Researcher: An arginine sits on a loop of this site, among phenylalanines and acidic side chains. The target is a YbhB/YbcL family Raf kinase inhibitor-like protein from Nocardia.

Target sequence: MPNPTSHQNDVRRTPVRAELHSAAFTDHSTIPDRYSYDGGNVAPPLEWSGIPGDAAEIVLLCEDEDAPGGPFTHWLLTGIAPTATSIRAEAPPPRAVAGPNDFGEVGWSGPRPPVGDQAHRYFFRLYALDRSAGFTKDTTADVVRQAITNHVIASGTLVGLFAA

Starting binder, a 73-residue minibinder: MLRKLKEIIEEIKRRGKKFALIRNKKGFLLYLYPDGSFRPAFGRPPNSKPKSNPGYFREEDEFEVIEFDEVEQ

A model of the two together, with the target as the first chain:
């Protein structure tokens, strides 16, 4: 197959699809109260596949996309070993660094949308990176999103719903 | 010791302060502003842009007030 396009505008760098699932809920279904802020407030279990063998780091981000004023970060994990395939509830994967969330807390803080709103969509996004980025416990979700934009080689999305 | 969010906001306004440093029940620190907006103290300076409260912090939520703004600290 000819490759006359230069790497200068290489659209073939589109990330491959990873599969992201939870044993606790299916895509576009309700997140159980066990994982909500006022309920059990423990991190949901996640599992994934389709990570390329040349990945150097995995990043996980959970955001409420329906929050007024822009996405509200509920979970930021960076530095996840590229060989990891799951997160157990209440246990971070190997090498993982838990970052700040928009509650002002660290790690997972569960859904707490305004009482009476239509269910909010909580986007769990997994990113496999072509390099280790050196993120720390102080690196925020905004900084991570900016830093990884051109380094994602696989990504996956799982959506959960929650209404208070 | 613990005070309701609504009462803390009114105290900030009553004292004419720029913000209050508050602690949630897990021990994490936030800056709370008179308009009800907030900013995690973690990893950010006090003057960074506050985030609107999208309803995740409720009037009856309780916090410990550590201090009202300290202009020289």
């Amino acid at each position: 197959m000819p490759n006359p396009t230069s790497h200068q505008n290489d659209v073939r760098r589109t990330p491959v699809r990873a599969e992201l699932h939870s044993a606790a809920f299916t895509d576009h279904s309700t997140i159980p109260d066990r994982y909500s802020y006022d309920g059990g407030n423990v991190a949901p279990p996640l599992e994934w596949s389709g990570i390329p063998g040349d990945a150097a780091e995995i990043v996980l981000l959970c955001e409420d996309e329906d929050a007024p004023g822009g996405p509200f970060t509920h979970w930021l994990l960076t530095g996840i070993a590229p060989t990891a395939t799951s997160i157990r509830a209440e246990a971070p994967p190997p090498r993982a660094v838990a970052g700040p969330n928009d509650f002002g807390e660290v790690g997972w803080s569960g859904p707490r949308p305004p009482v009476g709103d239509q269910a909010h969509r909580y986007f769990f996004r997994l990113y496999a990176l072509d390099r280790s980025a050196g993120f720390t416990k102080d690196t925020t979700a905004d900084v991570v999103r900016q830093a990884i934009t051109n380094h994602v080689i696989a990504s996956g999305t799982l959506v959960g719903l929650f209404a208070a | 010791m613990l005070r309701k969010l609504k009462e803390i906001i009114e105290e900030i306004k009553r004292r004419g302060k720029k913000f209050a440093l508050i602690r949630n029940k897990k021990g994490f620190l936030l800056y709370l502003y008179p308009d009800g907006s907030f900013r995690p103290a973690f990893g950010r300076p006090p003057n960074s842009k506050p985030k609107s409260n999208p309803g995740y912090f409720r009037e009856e939520d309780e916090f410990e007030v550590i201090e009202f703004d300290e202009v020289e600290q």

Modeller: That is the target's Arg112. Every structure and binding outcome here is computed, and none is measured.

Researcher: Would a variant changing binder Phe28 to Tyr, Tyr56 to Trp, Arg58 to Tyr and Asp61 to Glu beat the start?

Modeller: Probably not; it is predicted to fall far short, with no reliable placement. Tyr56 originally hydrogen-bonds to target Asp64, His74 and Tyr122, which bulkier Trp may be unable to do, but the changes cannot be judged separately.

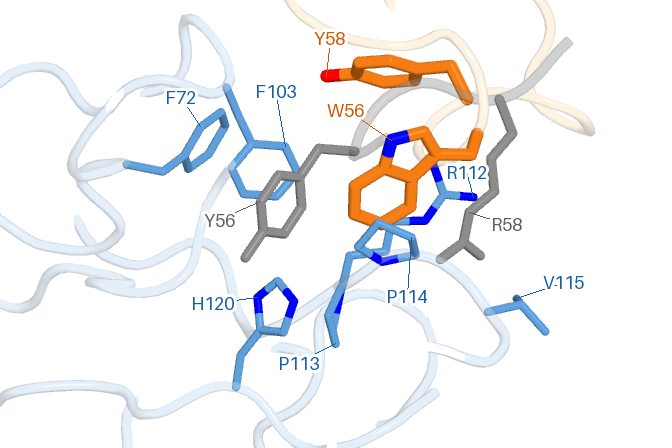
Tyr56 to Trp and Arg58 to Tyr, overlaid on the earlier pose near Phe72 and Arg112, with old side chains gray, new ones orange and target residues blue. Only one of the repeated predictions is pictured each time, with dashes for its possible hydrogen bonds; the text goes by what most predictions agree on, which may be fewer bonds.

Researcher: Is changing Lys51 to Arg, Pro54 to Ile, Tyr56 to Arg and Asp61 to Trp worth pursuing?

Modeller: No, predicted binding is far worse, and the pose is uncertain. Losing Asp61's salt bridge to target Arg112 while placing another positive charge nearby may contribute.

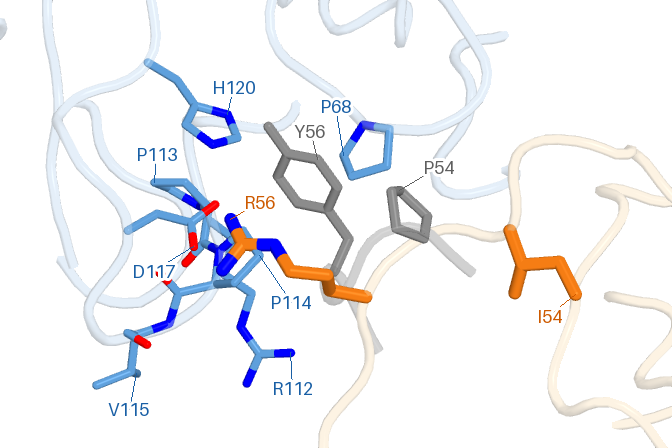
Tyr56 to Arg and Pro54 to Ile, overlaid on the earlier pose near Pro68 and Arg112.

Researcher: How would you categorise Arg58 to Trp alone?

Modeller: As strongly affinity-reducing in the prediction, with no dependable pose. Despite the like charges, Arg58 lies against target Arg112 and hydrogen-bonds to the backbone there and at Pro113. A rigid indole probably cannot reproduce that.

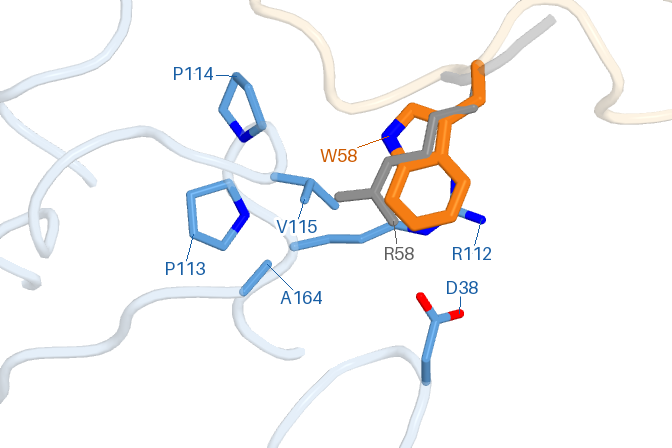
Arg58 to Trp beside target Asp38, Arg112 and Pro113.

Researcher: What does Lys26 to Ile do to affinity?

Modeller: It is expected to reduce it sharply, and the binder finds no convincing position. Lys26 forms a salt bridge from its loop to target Glu105, which uncharged Ile cannot supply.

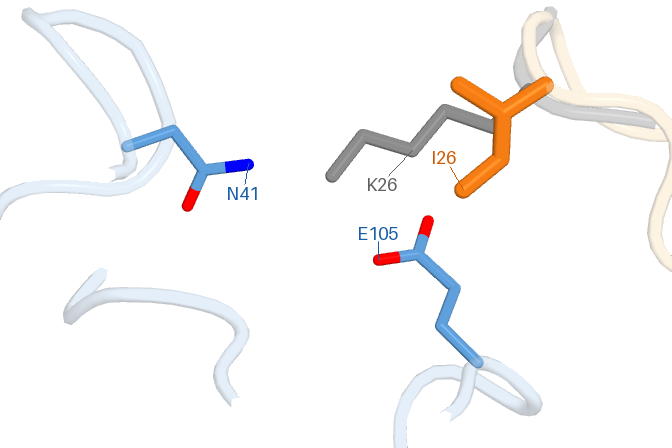
Lys26 to Ile, overlaid on the earlier pose near Asn41 and Glu105.

Researcher: After Phe28 to Tyr, Phe42 to Asp, Pro46 to Leu and Tyr56 to Thr, how well does it bind?

Modeller: Better, by prediction, so this becomes the working design. Tyr28, on the second strand, still covers target Gly104, Glu105 and Val106. Asp42 only grazes Pro100, where Phe rested on Pro100 and Val106, and position 46 has no lasting contact either way.

Thr56 gives up Tyr's side-chain hydrogen bonds but keeps touching Phe72 and Phe103 and retains the backbone bond to Arg112. Elsewhere, binder Arg44 gains a hydrogen bond to Asn101's backbone, and Lys51 leaves Phe72. With so much lost, the contacts do not readily explain the gain.

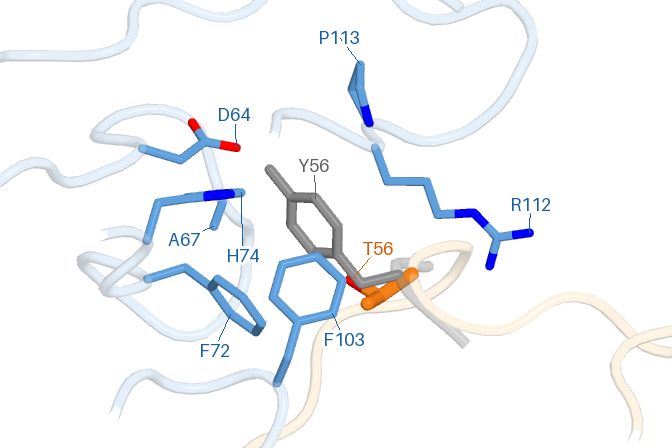
Tyr56 to Thr among target Phe72, His74, Phe103 and Arg112.

Researcher: Would Phe38 to Leu, Thr56 to Tyr and Arg58 to Leu beat the working design?

Modeller: Probably not; it is modelled as far weaker. Tyr56 recovers its hydrogen bonds, but Leu38, on the third strand, loses target Phe72, and Leu58 touches Arg112 without bonding to Pro113's backbone. A well-connected residue evidently does not guarantee a better design.

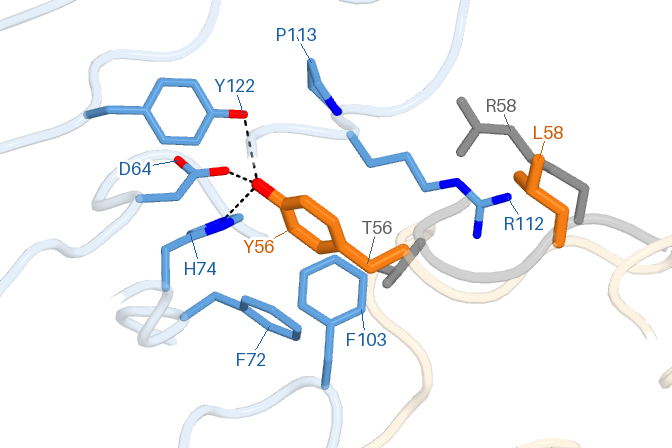
Thr56 to Tyr and Arg58 to Leu near target Asp64, His74, Arg112 and Tyr122.

Researcher: Is Lys26 to Gln with Arg44 to Phe and Thr56 to Asn worth pursuing?

Modeller: No, predicted binding drops steeply, leaving no trustworthy pose. The changes remove the charges that pair Lys26 with target Glu105 and Arg44 with Asp102. That fits the earlier Lys26 result without isolating a cause.

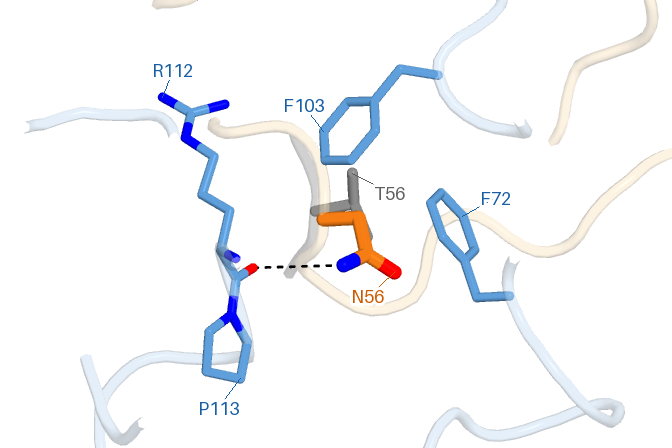
Thr56 to Asn near target Phe72, Phe103 and Arg112.

Researcher: Which category does Thr56 to Ser fall into?

Modeller: Affinity-reducing, as computed. Ser keeps target Phe103 and the backbone bond to Arg112 but loses Phe72, suggesting that Thr's methyl group provides useful packing. Binder Arg44 also loses its bond to Asn101.

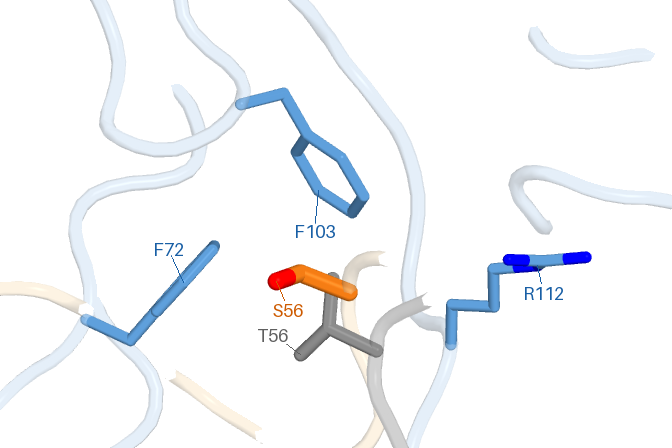
Thr56 to Ser beside target Phe72, Phe103 and Arg112.

Researcher: What happens to affinity with Phe38 to Gln, Asp42 to Phe and Thr56 to Gln?

Modeller: Predicted affinity falls a long way, and the placement is unresolved. Both residues touching target Phe72 become flexible amides, which may suit its ring poorly. The effect of restoring Phe42 cannot be separated out.

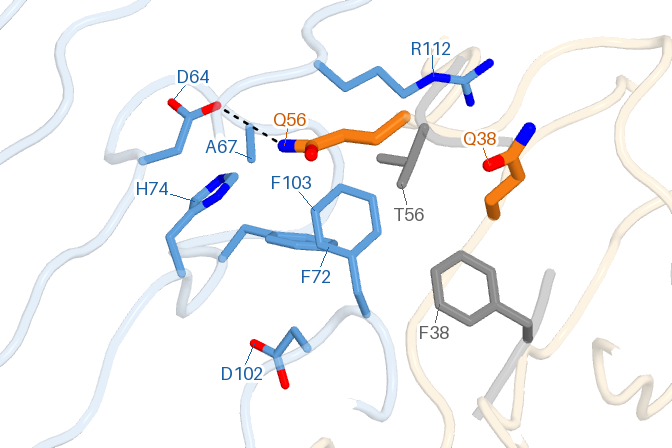
Thr56 to Gln and Phe38 to Gln near target Phe72, Asp102 and Phe103.

Researcher: After Arg58 to Met, how well does it bind?

Modeller: Less well, the prediction says. Met only brushes target Arg112 and Val115, and the bond to Pro113's backbone is gone. A long, flexible chain seems insufficient without Arg's hydrogen-bond donors.

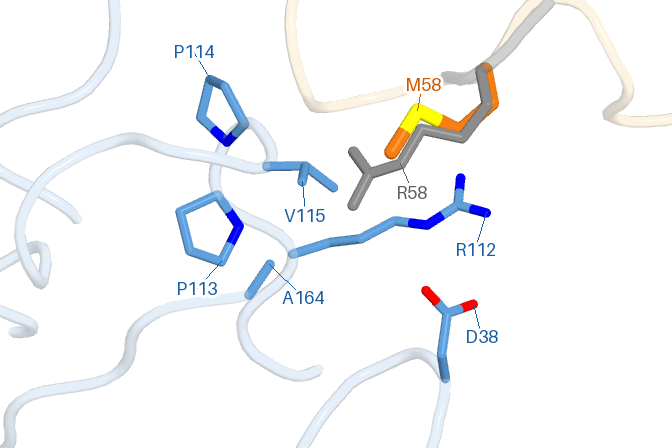
Arg58 to Met near target Arg112, Pro113 and Val115.

Researcher: If Tyr28 to Arg were built, would it beat the working design?

Modeller: Probably not; it is expected to be weaker. Arg hydrogen-bonds to target Gly104's backbone but no longer covers Glu105 or Val106, and binder Asn24 loses its bond to Glu105. A broad ring appears to suit this stretch better.

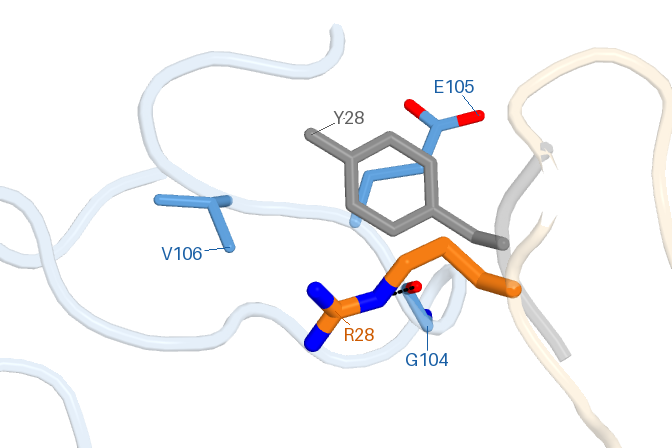
Tyr28 to Arg beside target Gly104, Glu105 and Val106.

Researcher: Is Phe38 to Tyr worth pursuing?

Modeller: Yes, it is predicted to bind better and becomes the working design. The residue trades contact with target Phe72 for a hydrogen bond to Asp102's backbone. The added hydroxyl is the likely reason, since it gives the ring a polar anchor.

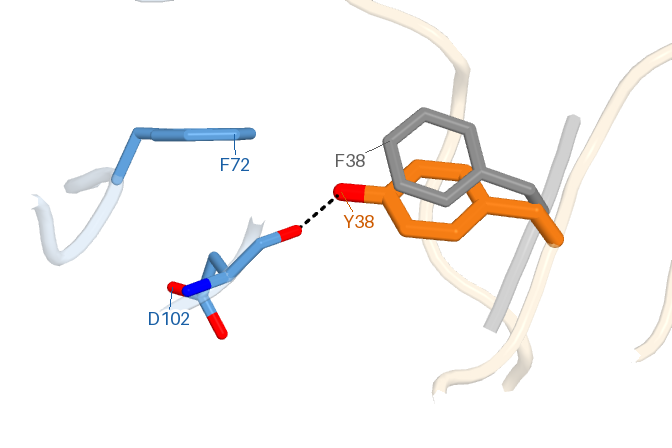
Phe38 to Tyr near target Phe72 and Asp102.

Researcher: How would you classify Lys4 to Leu?

Modeller: As affinity-reducing in the model. Neither residue makes steady contact with the target, so the interface offers no explanation.

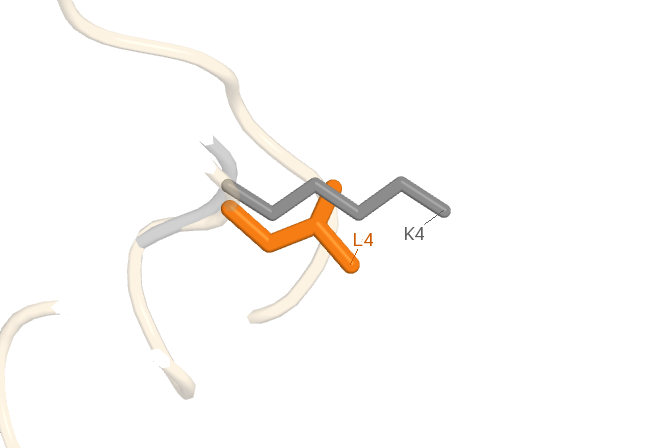
Lys4 to Leu, with no target residue close enough to draw.

Researcher: What do Arg15 to Glu, Arg44 to Asn and Phe57 to Tyr do to affinity?

Modeller: They raise predicted affinity greatly, giving a new working design. Tyr57 stays against target Phe103 and adds a hydrogen bond to its backbone. Asn44 gives up Arg's links to Asn101 and Asp102, instead resting on Asp138 and bonding to its backbone. Position 15, in the helix, stays off the interface.

Binder Tyr28 also gains a bond to Val106's backbone, Leu30 meets Gly104, and Tyr38 meets Phe103. The fit along this target loop seems closer, though no single change can take the credit.

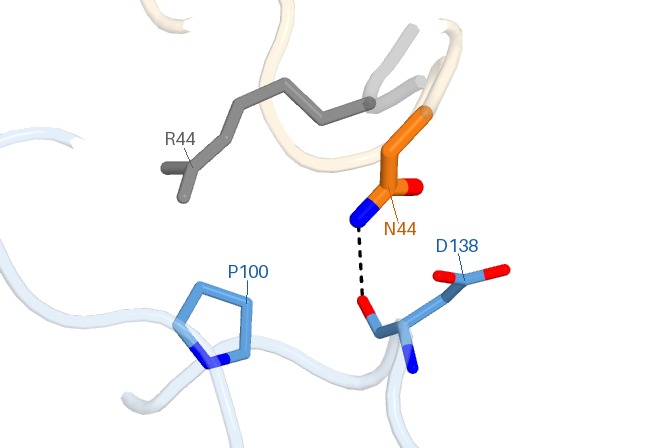
Arg44 to Asn near target Pro100 and Asp138, with the old binder overlaid on the new pose.

Researcher: After Tyr28 to Lys, Asn47 to Tyr and Arg58 to Gln, how well does it bind?

Modeller: Far less well in the prediction, with no credible pose. The variant removes the ring over target Val106, the small side chain against Thr140, and Arg58's charge, which by now pairs with target Asp38. Any of these could matter.

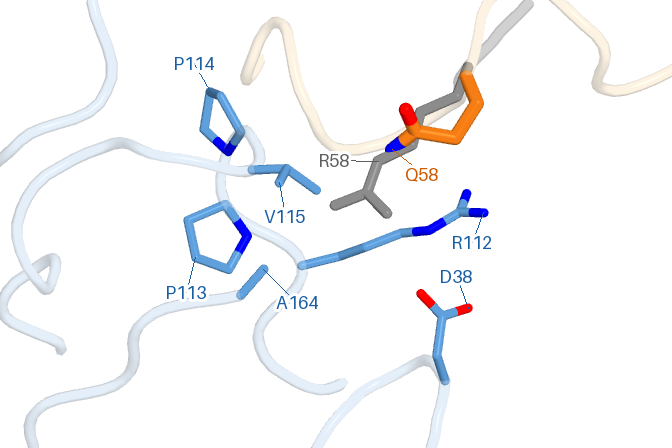
Arg58 to Gln near target Asp38, Arg112 and Pro113.

Researcher: Would Leu30 to Val beat the working design?

Modeller: Probably not; computed binding is far weaker. From the second strand, shorter Val scarcely reaches target Gly104. Binder Lys26 gains a bond to Trp108's backbone, but Asn44 loses Asp138 and Asn47 loses Thr140. Leu's reach may help seat the whole binder.

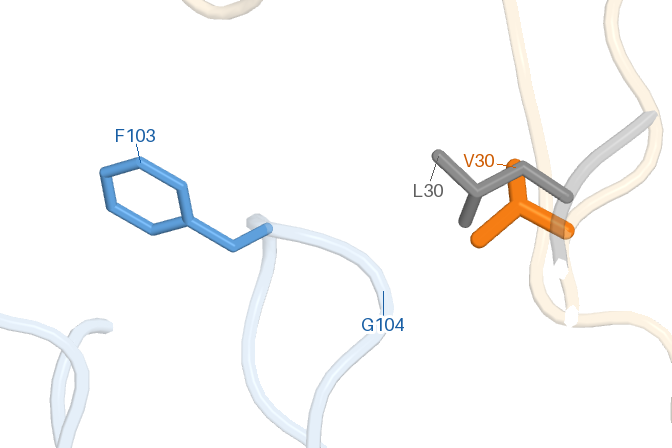
Leu30 to Val beside target Phe103 and Gly104.

Researcher: Which design is best overall?

Modeller: The one carrying Glu15, Tyr28, Tyr38, Asp42, Asn44, Leu46, Thr56 and Tyr57. It is predicted to bind far better than the start, with a confidently modelled interface.

Final sequence: MLRKLKEIIEEIKREGKKFALIRNKKGYLLYLYPDGSYRPADGNPLNSKPKSNPGTYREEDEFEVIEFDEVEQ

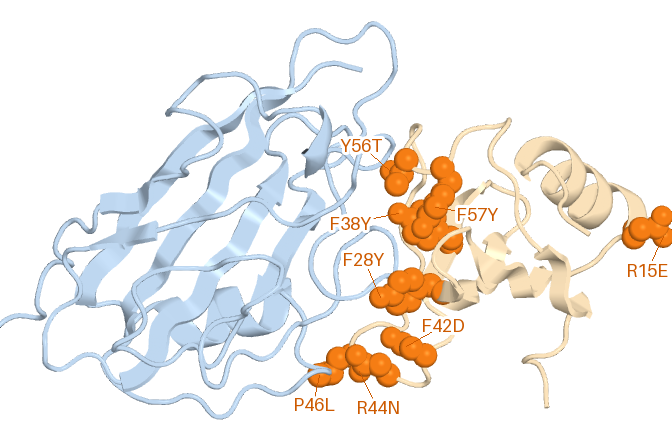
The final complex, with the target pale blue, the binder pale orange and changed side chains as orange spheres.

Researcher: What does this target want from a binder?

Modeller: The predictions favor covering the target loop from Asp102 to Val106 with side chains that both pack and hydrogen-bond to its backbone. Binder Tyr28, Tyr38 and Tyr57 do this, though only Tyr38's benefit is isolated. Leu30 and Pro40 lie against Gly104.

They also favor binder Lys26 opposite Glu105, Thr56 against Phe72 and Phe103, and Arg58 reaching Asp38 and Pro113's backbone. The salt bridges from binder Lys51 to Asp102 and Asp61 to Arg112 persist, and Asn44 and Asn47 meet Asp138 and Thr140, but none is tested alone.

The predictions argue against hydrophobic replacements for Lys26 or Arg58, a long positive side chain at 28, and trimming Leu30 or Thr56.